Substitutions in a minibinder against a Phenylobacterium host attachment protein

The binder covers a largely helical surface of a host attachment protein from Phenylobacterium, where charged and nonpolar side chains lie close together. All structures and binding effects described here are computed predictions, not measurements.

Target sequence: MDTQDHTWIVVADGGKARVFEERERHGDLKELPAWREAHGGEDLSHAHRHAAHSGAGTPKQAAEAEFLQDLAKAIDAAARKKAFDKLVLMAPPKAMGVLRDALKTEAATKLELTDPHDRTHEDARTLKEHLHKLRMPA

Starting binder sequence: QRSRSRRSRSRLARLRLFFAAAAAANGAEENFEEMRSFLAESGFDVSRDEYNRFLRRFRRRLS

Modelled complex:
């Protein structure tokens, strides 16, 4: 029986991502641990291991954009398979821009809220508090 | 093998993102054909050998 919205909260910066699910409105957030393992596992503080890169811009910016574009594609794929009904993105402004530019219609139409901050270090309880505030009327 | 080893690690890191998405969407990671189809729709093709290696690593971490 499914009477609740299934929301994904994607928390990212230029080098890592975490995904939490809210299976019912205002319920507890539960981290989907596979996404933490997906960001490289090793020390990925800069999202690049090789300085030798032939991309446009700085190597750091190129590596960050590539990661965020791959993340957006992974989110799109999940949206096409109906893994969630609503999407919340939390990421610093530059990362948010890359993510939103890369998201396709299926995921973009499910986008409920954006939060332009790096919250990748926060726990589920703290993220729930932010989400609650974001959903409050102005 | 040395330089190719670095490219293999980068590919595995990227594959982890798409595998996480596929696992969340399907709820079952055991059907290779469904997982391959899901990944291919996103432009990320994976061989059965890559999938089996990756699944073993995920199973160790998720169990």
């Amino acid at each position: 029986m499914d009477t609740q919205d299934h929301t994904w909260i994607v928390v990212a910066d230029g080098g890592k991502a975490r995904v939490f699910e809210e299976r019912e409105r205002h319920g507890d957030l539960k981290e989907l641990p596979a996404w933490r393992e997906a960001h490289g596992g090793e020390d990925l503080s800069h999202a690049h291991r090789h300085a030798a890169h032939s991309g446009a811009g700085t190597p750091k910016q190129a590596a960050e954009a590539e990661f965020l574009q791959d993340l957006a594609k992974a989110i799109d794929a999940a949206a096409r398979k109906k893994a969630f009904d609503k999407l919340v993105l939390m990421a610093p402004p530059k990362a948010m821009g890359v993510l939103r530019d890369a998201l396709k219609t299926e995921a973009a139409t499910k986008l409920e809220l954006t939060d332009p901050h790096d919250r990748t270090h926060e726990d589920a309880r703290t993220l729930k508090e932010h989400l609650h505030k974001l959903r409050m009327p102005a | 093998q040395r330089s190719r080893s670095r490219r293999s690690r980068s590919r595995l890191a990227r594959l982890r993102l798409f595998f996480a998405a596929a696992a969340a969407a399907n709820g079952a990671e055991e059907n290779f054909e469904e997982m391959r189809s899901f990944l291919a729709e996103s432009g990320f093709d994976v061989s059965r050998d890559e999938y089996n290696r990756f699944l073993r690593r995920f199973r160790r971490r998720l169990s």

The binder has 63 residues and three helices. Each design makes its substitutions in the running best, initially the starting binder, and is compared with it.

Design 1. With S to R at position 10 in place, the binder is predicted to outbind the running best. The starting binder has no reliable placement on the target, whereas the new R10, in helix 1, forms a salt bridge with target E66. Arginine's reach and positive charge plausibly provide an anchor that serine cannot. The substitution is carried forward.

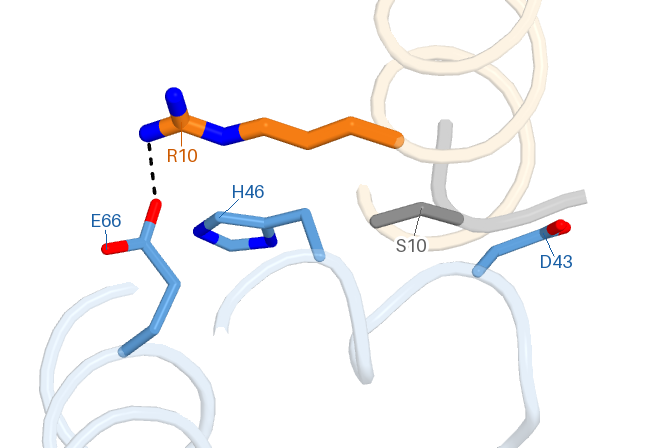
S to R at position 10 near target D43, H46 and E66, with the old side chain gray, the new one orange and target residues blue. Each close-up shows one of several predicted models, with close polar atoms joined by dashes; some don't hold up in repeat predictions, and the text doesn't count them.

Design 2. With F to I at position 18 applied, predicted binding is reduced. F18 in helix 1 rests against target K73, A74 and A77, but the variant cannot be placed with confidence. Isoleucine is also nonpolar, so its shorter, β-branched shape may be the difficulty. F18 stays.

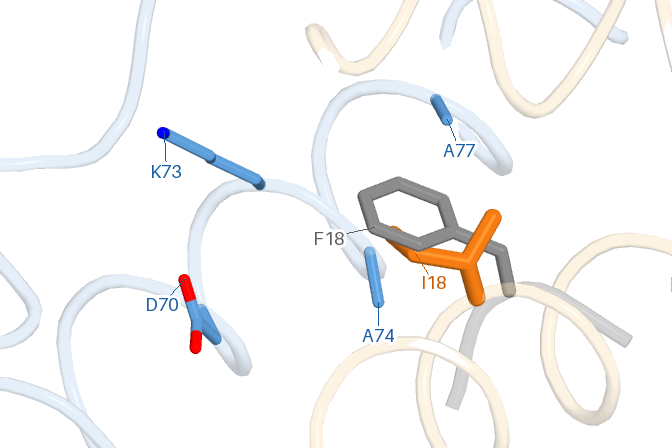
F to I at position 18, with target D70, K73, A74 and A77.

Design 3. Relative to the running best, R to L at position 4 with L to F at position 17 is predicted to bind far worse. Binder R4 has no persistent contact, while L17 nestles among target W35, A38, F67, D70 and L71. The variant has no dependable pose. A ring may crowd that site, although the two substitutions are not separated. Neither is kept.

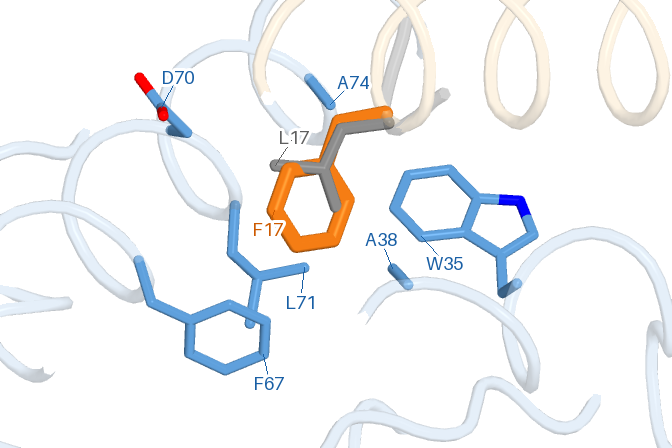
L to F at position 17, with target W35, F67, D70 and L71.

Design 4. For R to N at position 6 with A to V at position 21, the prediction in a word is worse, and by a wide margin. Binder R6 makes no lasting contact, but A21 lies against target W35 and A74, where a larger side chain may not fit. The variant's placement is uncertain, and both substitutions are dropped.

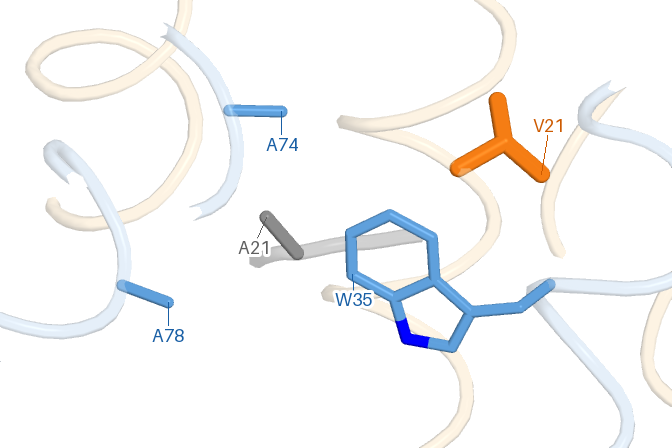
A to V at position 21, laid onto the earlier pose, with target W35, A74 and A78.

Design 5. With F to M at position 18 in place, the modelled binder outbinds the running best. M18 touches target A74, giving up the ring's contacts with K73 and A77, and binder E41 in helix 2 gains a salt bridge to target K81. Flexible, unbranched methionine may settle against the target's small alanine better than phenylalanine or isoleucine does. M18 is carried forward.

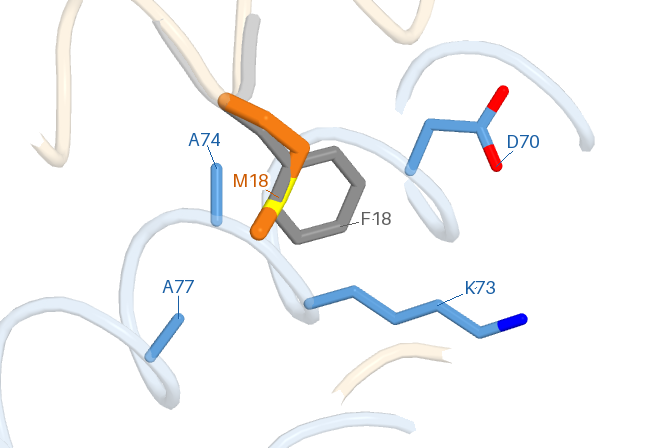
F to M at position 18, with target D70, K73, A74 and A77.

Design 6. With A to R at position 13 and R to L at position 61 applied, binding is predicted to be enhanced. Binder A13 only grazes target H39, whereas R13 forms salt bridges with target E66 and D70 and leans on F67. In helix 3, L61 replaces a salt bridge to target E37 with simple packing. The new charge pairing is a likely contributor, though its effect is not isolated. Both are carried forward.

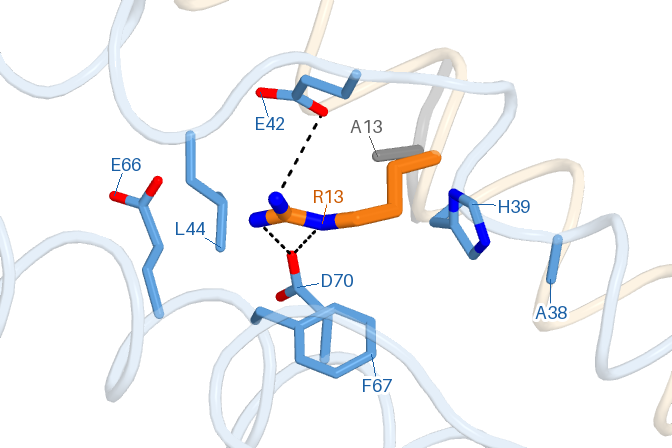
A to R at position 13, with target H39, E66, F67 and D70.

Design 7. Relative to the running best, the combination of A to V at position 25, E to I at position 30 and F to L at position 54 is expected to bind better. Binder V25 keeps alanine's contact with target K81, and positions 30 and 54 have no stable contact before or after. Binder R9 and R16 gain salt bridges to target D43 and E37, respectively. Binder L17 trades target A38 for E37, and A21 loses target A74. These indirect changes do not reveal which substitution helps. All three are carried forward.

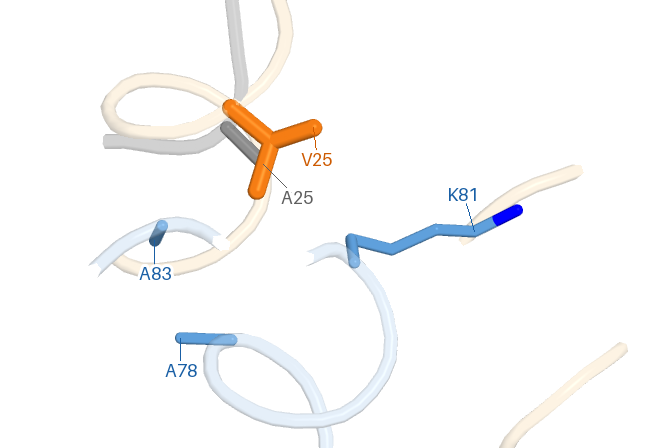
A to V at position 25, with target A78, K81 and A83.

Design 8. For R to E at position 6, R to Y at position 14 and A to T at position 20, the computed verdict is much worse, and no clear pose emerges. Binder R6 only brushes target D43, but R14 forms a salt bridge with target D70, and A20 sits against target A34 and W35. Lost positive charge beside acidic residues and added bulk at position 20 could each contribute. None is kept.

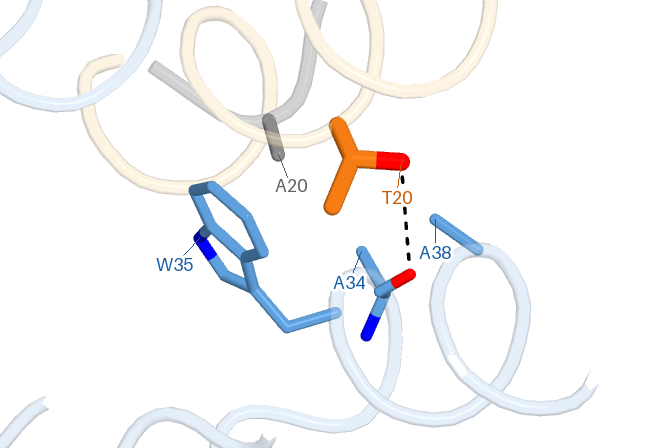
A to T at position 20, with target A34, W35 and A38.

Design 9. With R to Q at position 16 in place, the binder is predicted to underperform the running best. The salt bridge from R16 to target E37 gives way to packing of Q16 against target A38. Binder L17, A21 and L61 pick up contacts that apparently do not compensate for the charge pair in this setting. R16 stays.

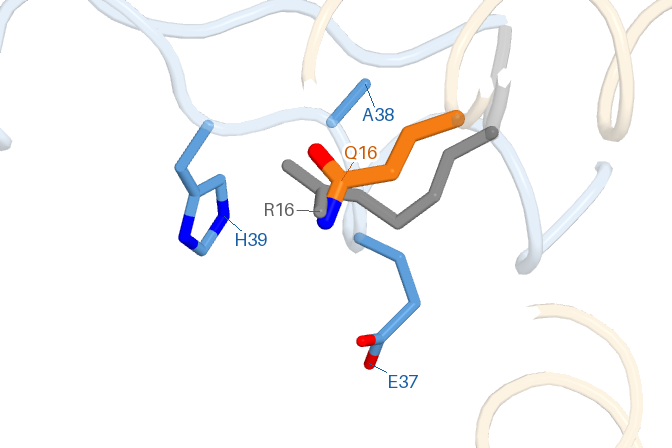
R to Q at position 16, with target E37, A38 and H39.

Design 10. With R to N at positions 14 and 16 and V to Y at position 25 applied, predicted binding is sharply reduced, and the binder has no trustworthy placement. Short, neutral asparagines cannot reproduce the salt bridges to target D70 and E37, and tyrosine may be too large beside target K81. The substitutions are discarded.

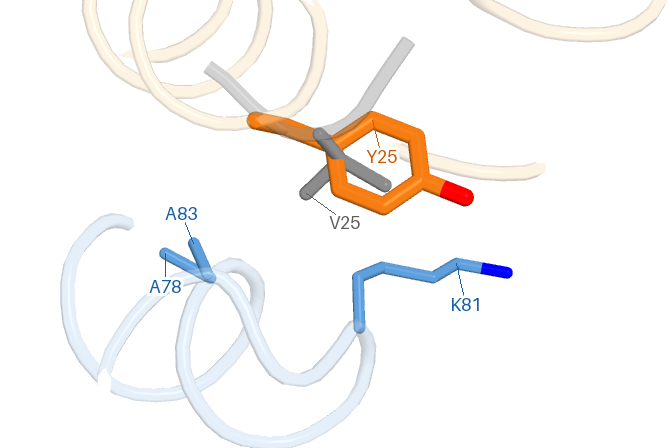
V to Y at position 25, with target A78, K81 and A83.

Design 11. Relative to the running best, R to N at position 10 with L to W at position 61 is modelled to bind far worse. N10 offers a hydrogen bond to target E66 in place of salt bridges to E66 and D70. Binder R9 and R13 also lose their pairings with target D43 and E66. W61 touches target P33 as leucine does, so the weakened charge network is the likelier cause. Neither is kept.

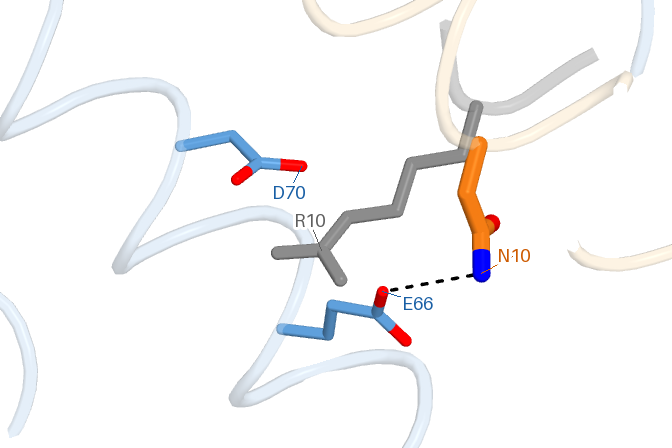
R to N at position 10, with target E66 and D70.

Design 12. For L to R at position 17 with A to L at position 21, the prediction is worse, markedly so. R17 leaves target W35 and L71 and pairs with E66 and D70, while L21 spreads from target W35 to A38, D70, L71 and A74. The binder shifts, and its R9 and R10 lose salt bridges to target D43 and E66. The larger side chains seem to gain contacts at the expense of the overall fit. Both are dropped.

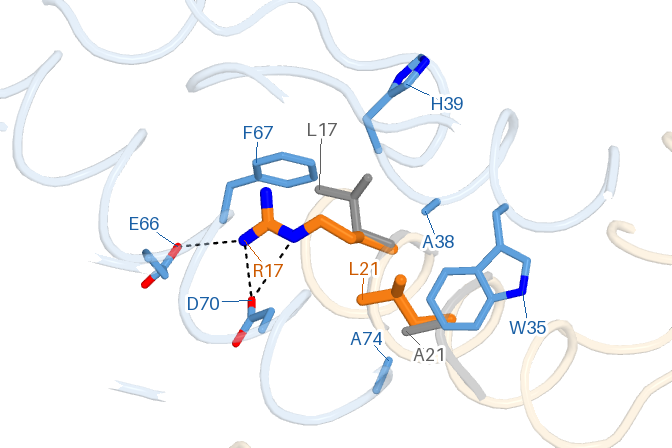
L to R at position 17 and A to L at position 21, with the old binder laid onto the new pose, near target W35, E66, D70 and A74.

Design 13. With F to Y at position 58 in place, the binder falls short of the running best in the prediction. Either ring in helix 3 rests on target A34, and binder M18 and R57 gain contacts with target K73 and E37. The contacts do not explain the decline. F58 stays.

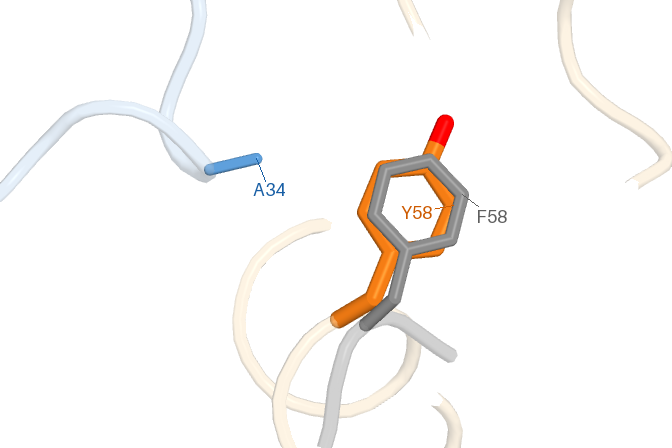
F to Y at position 58, with target A34.

Design 14. With M to D at position 18 and E to R at position 41 applied, binding is expected to be greatly reduced, and the pose becomes uncertain. Aspartate puts a charge where methionine covers target A74 and A77, and arginine replaces the acidic partner of target K81 with a like charge. Either could be responsible, and neither is kept.

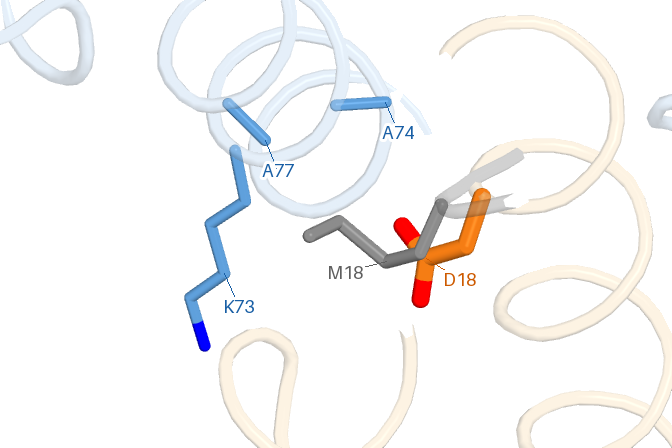
M to D at position 18, with target K73, A74 and A77.

Design 15. Relative to the running best, R to P at position 6 is predicted to bind about the same. The marginal contact of binder R6 with target D43 disappears, as does the salt bridge from binder R9 to D43, suggesting that this edge of the interface matters little. The running best is unchanged.

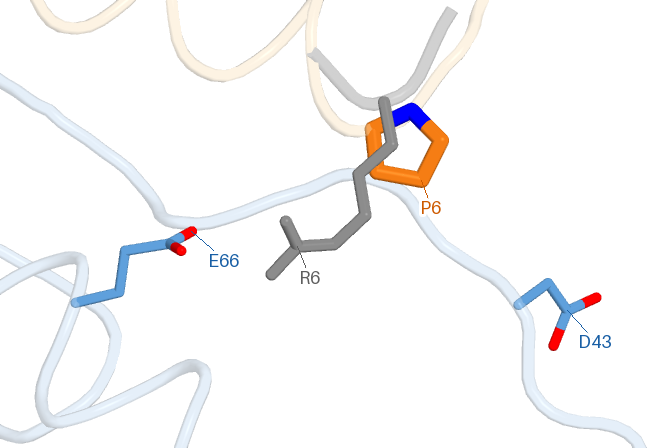
R to P at position 6, with target D43 and E66.

Design 16. For L to F at position 17 with V to I at position 25, the modelled outcome is far worse. F17 keeps target D70 and L71 but exchanges W35 and E37 for A38 and F67, while I25 extends from target K81 to A77 and A78. The binder moves, breaking the salt bridges from its R9 and R10 to target D43 and D70. As in design 3, the ring may be too bulky, though it is never tested alone. Both are discarded.

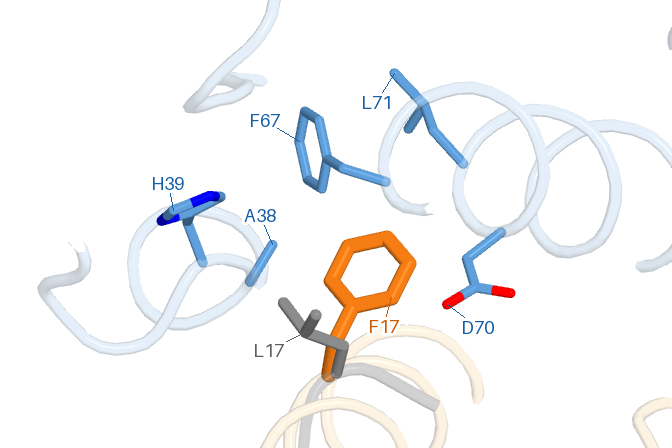
L to F at position 17, with the old binder laid onto the new pose, near target A38, F67, D70 and L71.

Design 17. With R to Q at position 16, A to V at position 23 and V to P at position 46 in place, the binder is predicted to roughly match the running best. Q16 gives up the salt bridge to target E37 but contacts E37 and A38 and hydrogen-bonds to the backbone of target A34. Positions 23 and 46 make no regular contact before or after. The hydrogen bond, absent in design 9, may offset the lost charge. None is kept.

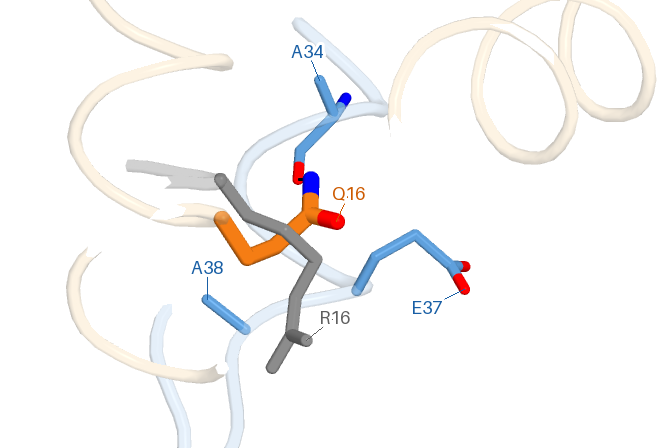
R to Q at position 16, with target A34, E37 and A38.

Design 7 is the overall best. It has a confidently modelled interface and is predicted to bind far better than the starting binder.

Final binder sequence: QRSRSRRSRRRLRRLRLMFAAAAAVNGAEINFEEMRSFLAESGFDVSRDEYNRLLRRFRRLLS

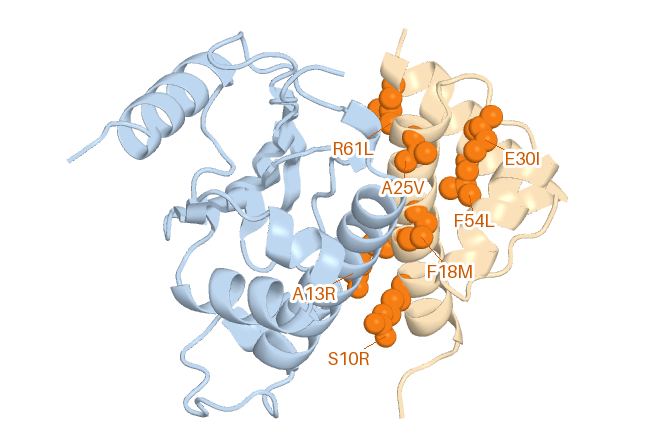
The final complex, with the target pale blue, the binder pale orange and side chains that differ from the start as orange spheres.

The predictions favor a binder whose first helix presents arginines at positions 10, 13 and 14 to target E66 and D70. Arginine at 16, facing target E37, is preferred but replaceable in some settings, and the contacts with target D43 appear dispensable. Further along, the models favor nonpolar side chains of modest size: leucine at 17 against target W35 and L71, methionine at 18 over A74 and A77, alanines at 20 and 21 beside W35, and valine at 25 against K81. Binder F38, E41 and S42 in helix 2 meet target A77, R80 and K81, while binder F58 and L61 cover target A34 and P33.

The predictions disfavor isoleucine at 18 and tyrosine at 58. On the less direct evidence of combined substitutions, they also argue against removing the arginine at 10 or 14, enlarging positions 17, 20, 21 or 25, placing a charge at 17 or 18, and reversing the charge at 41.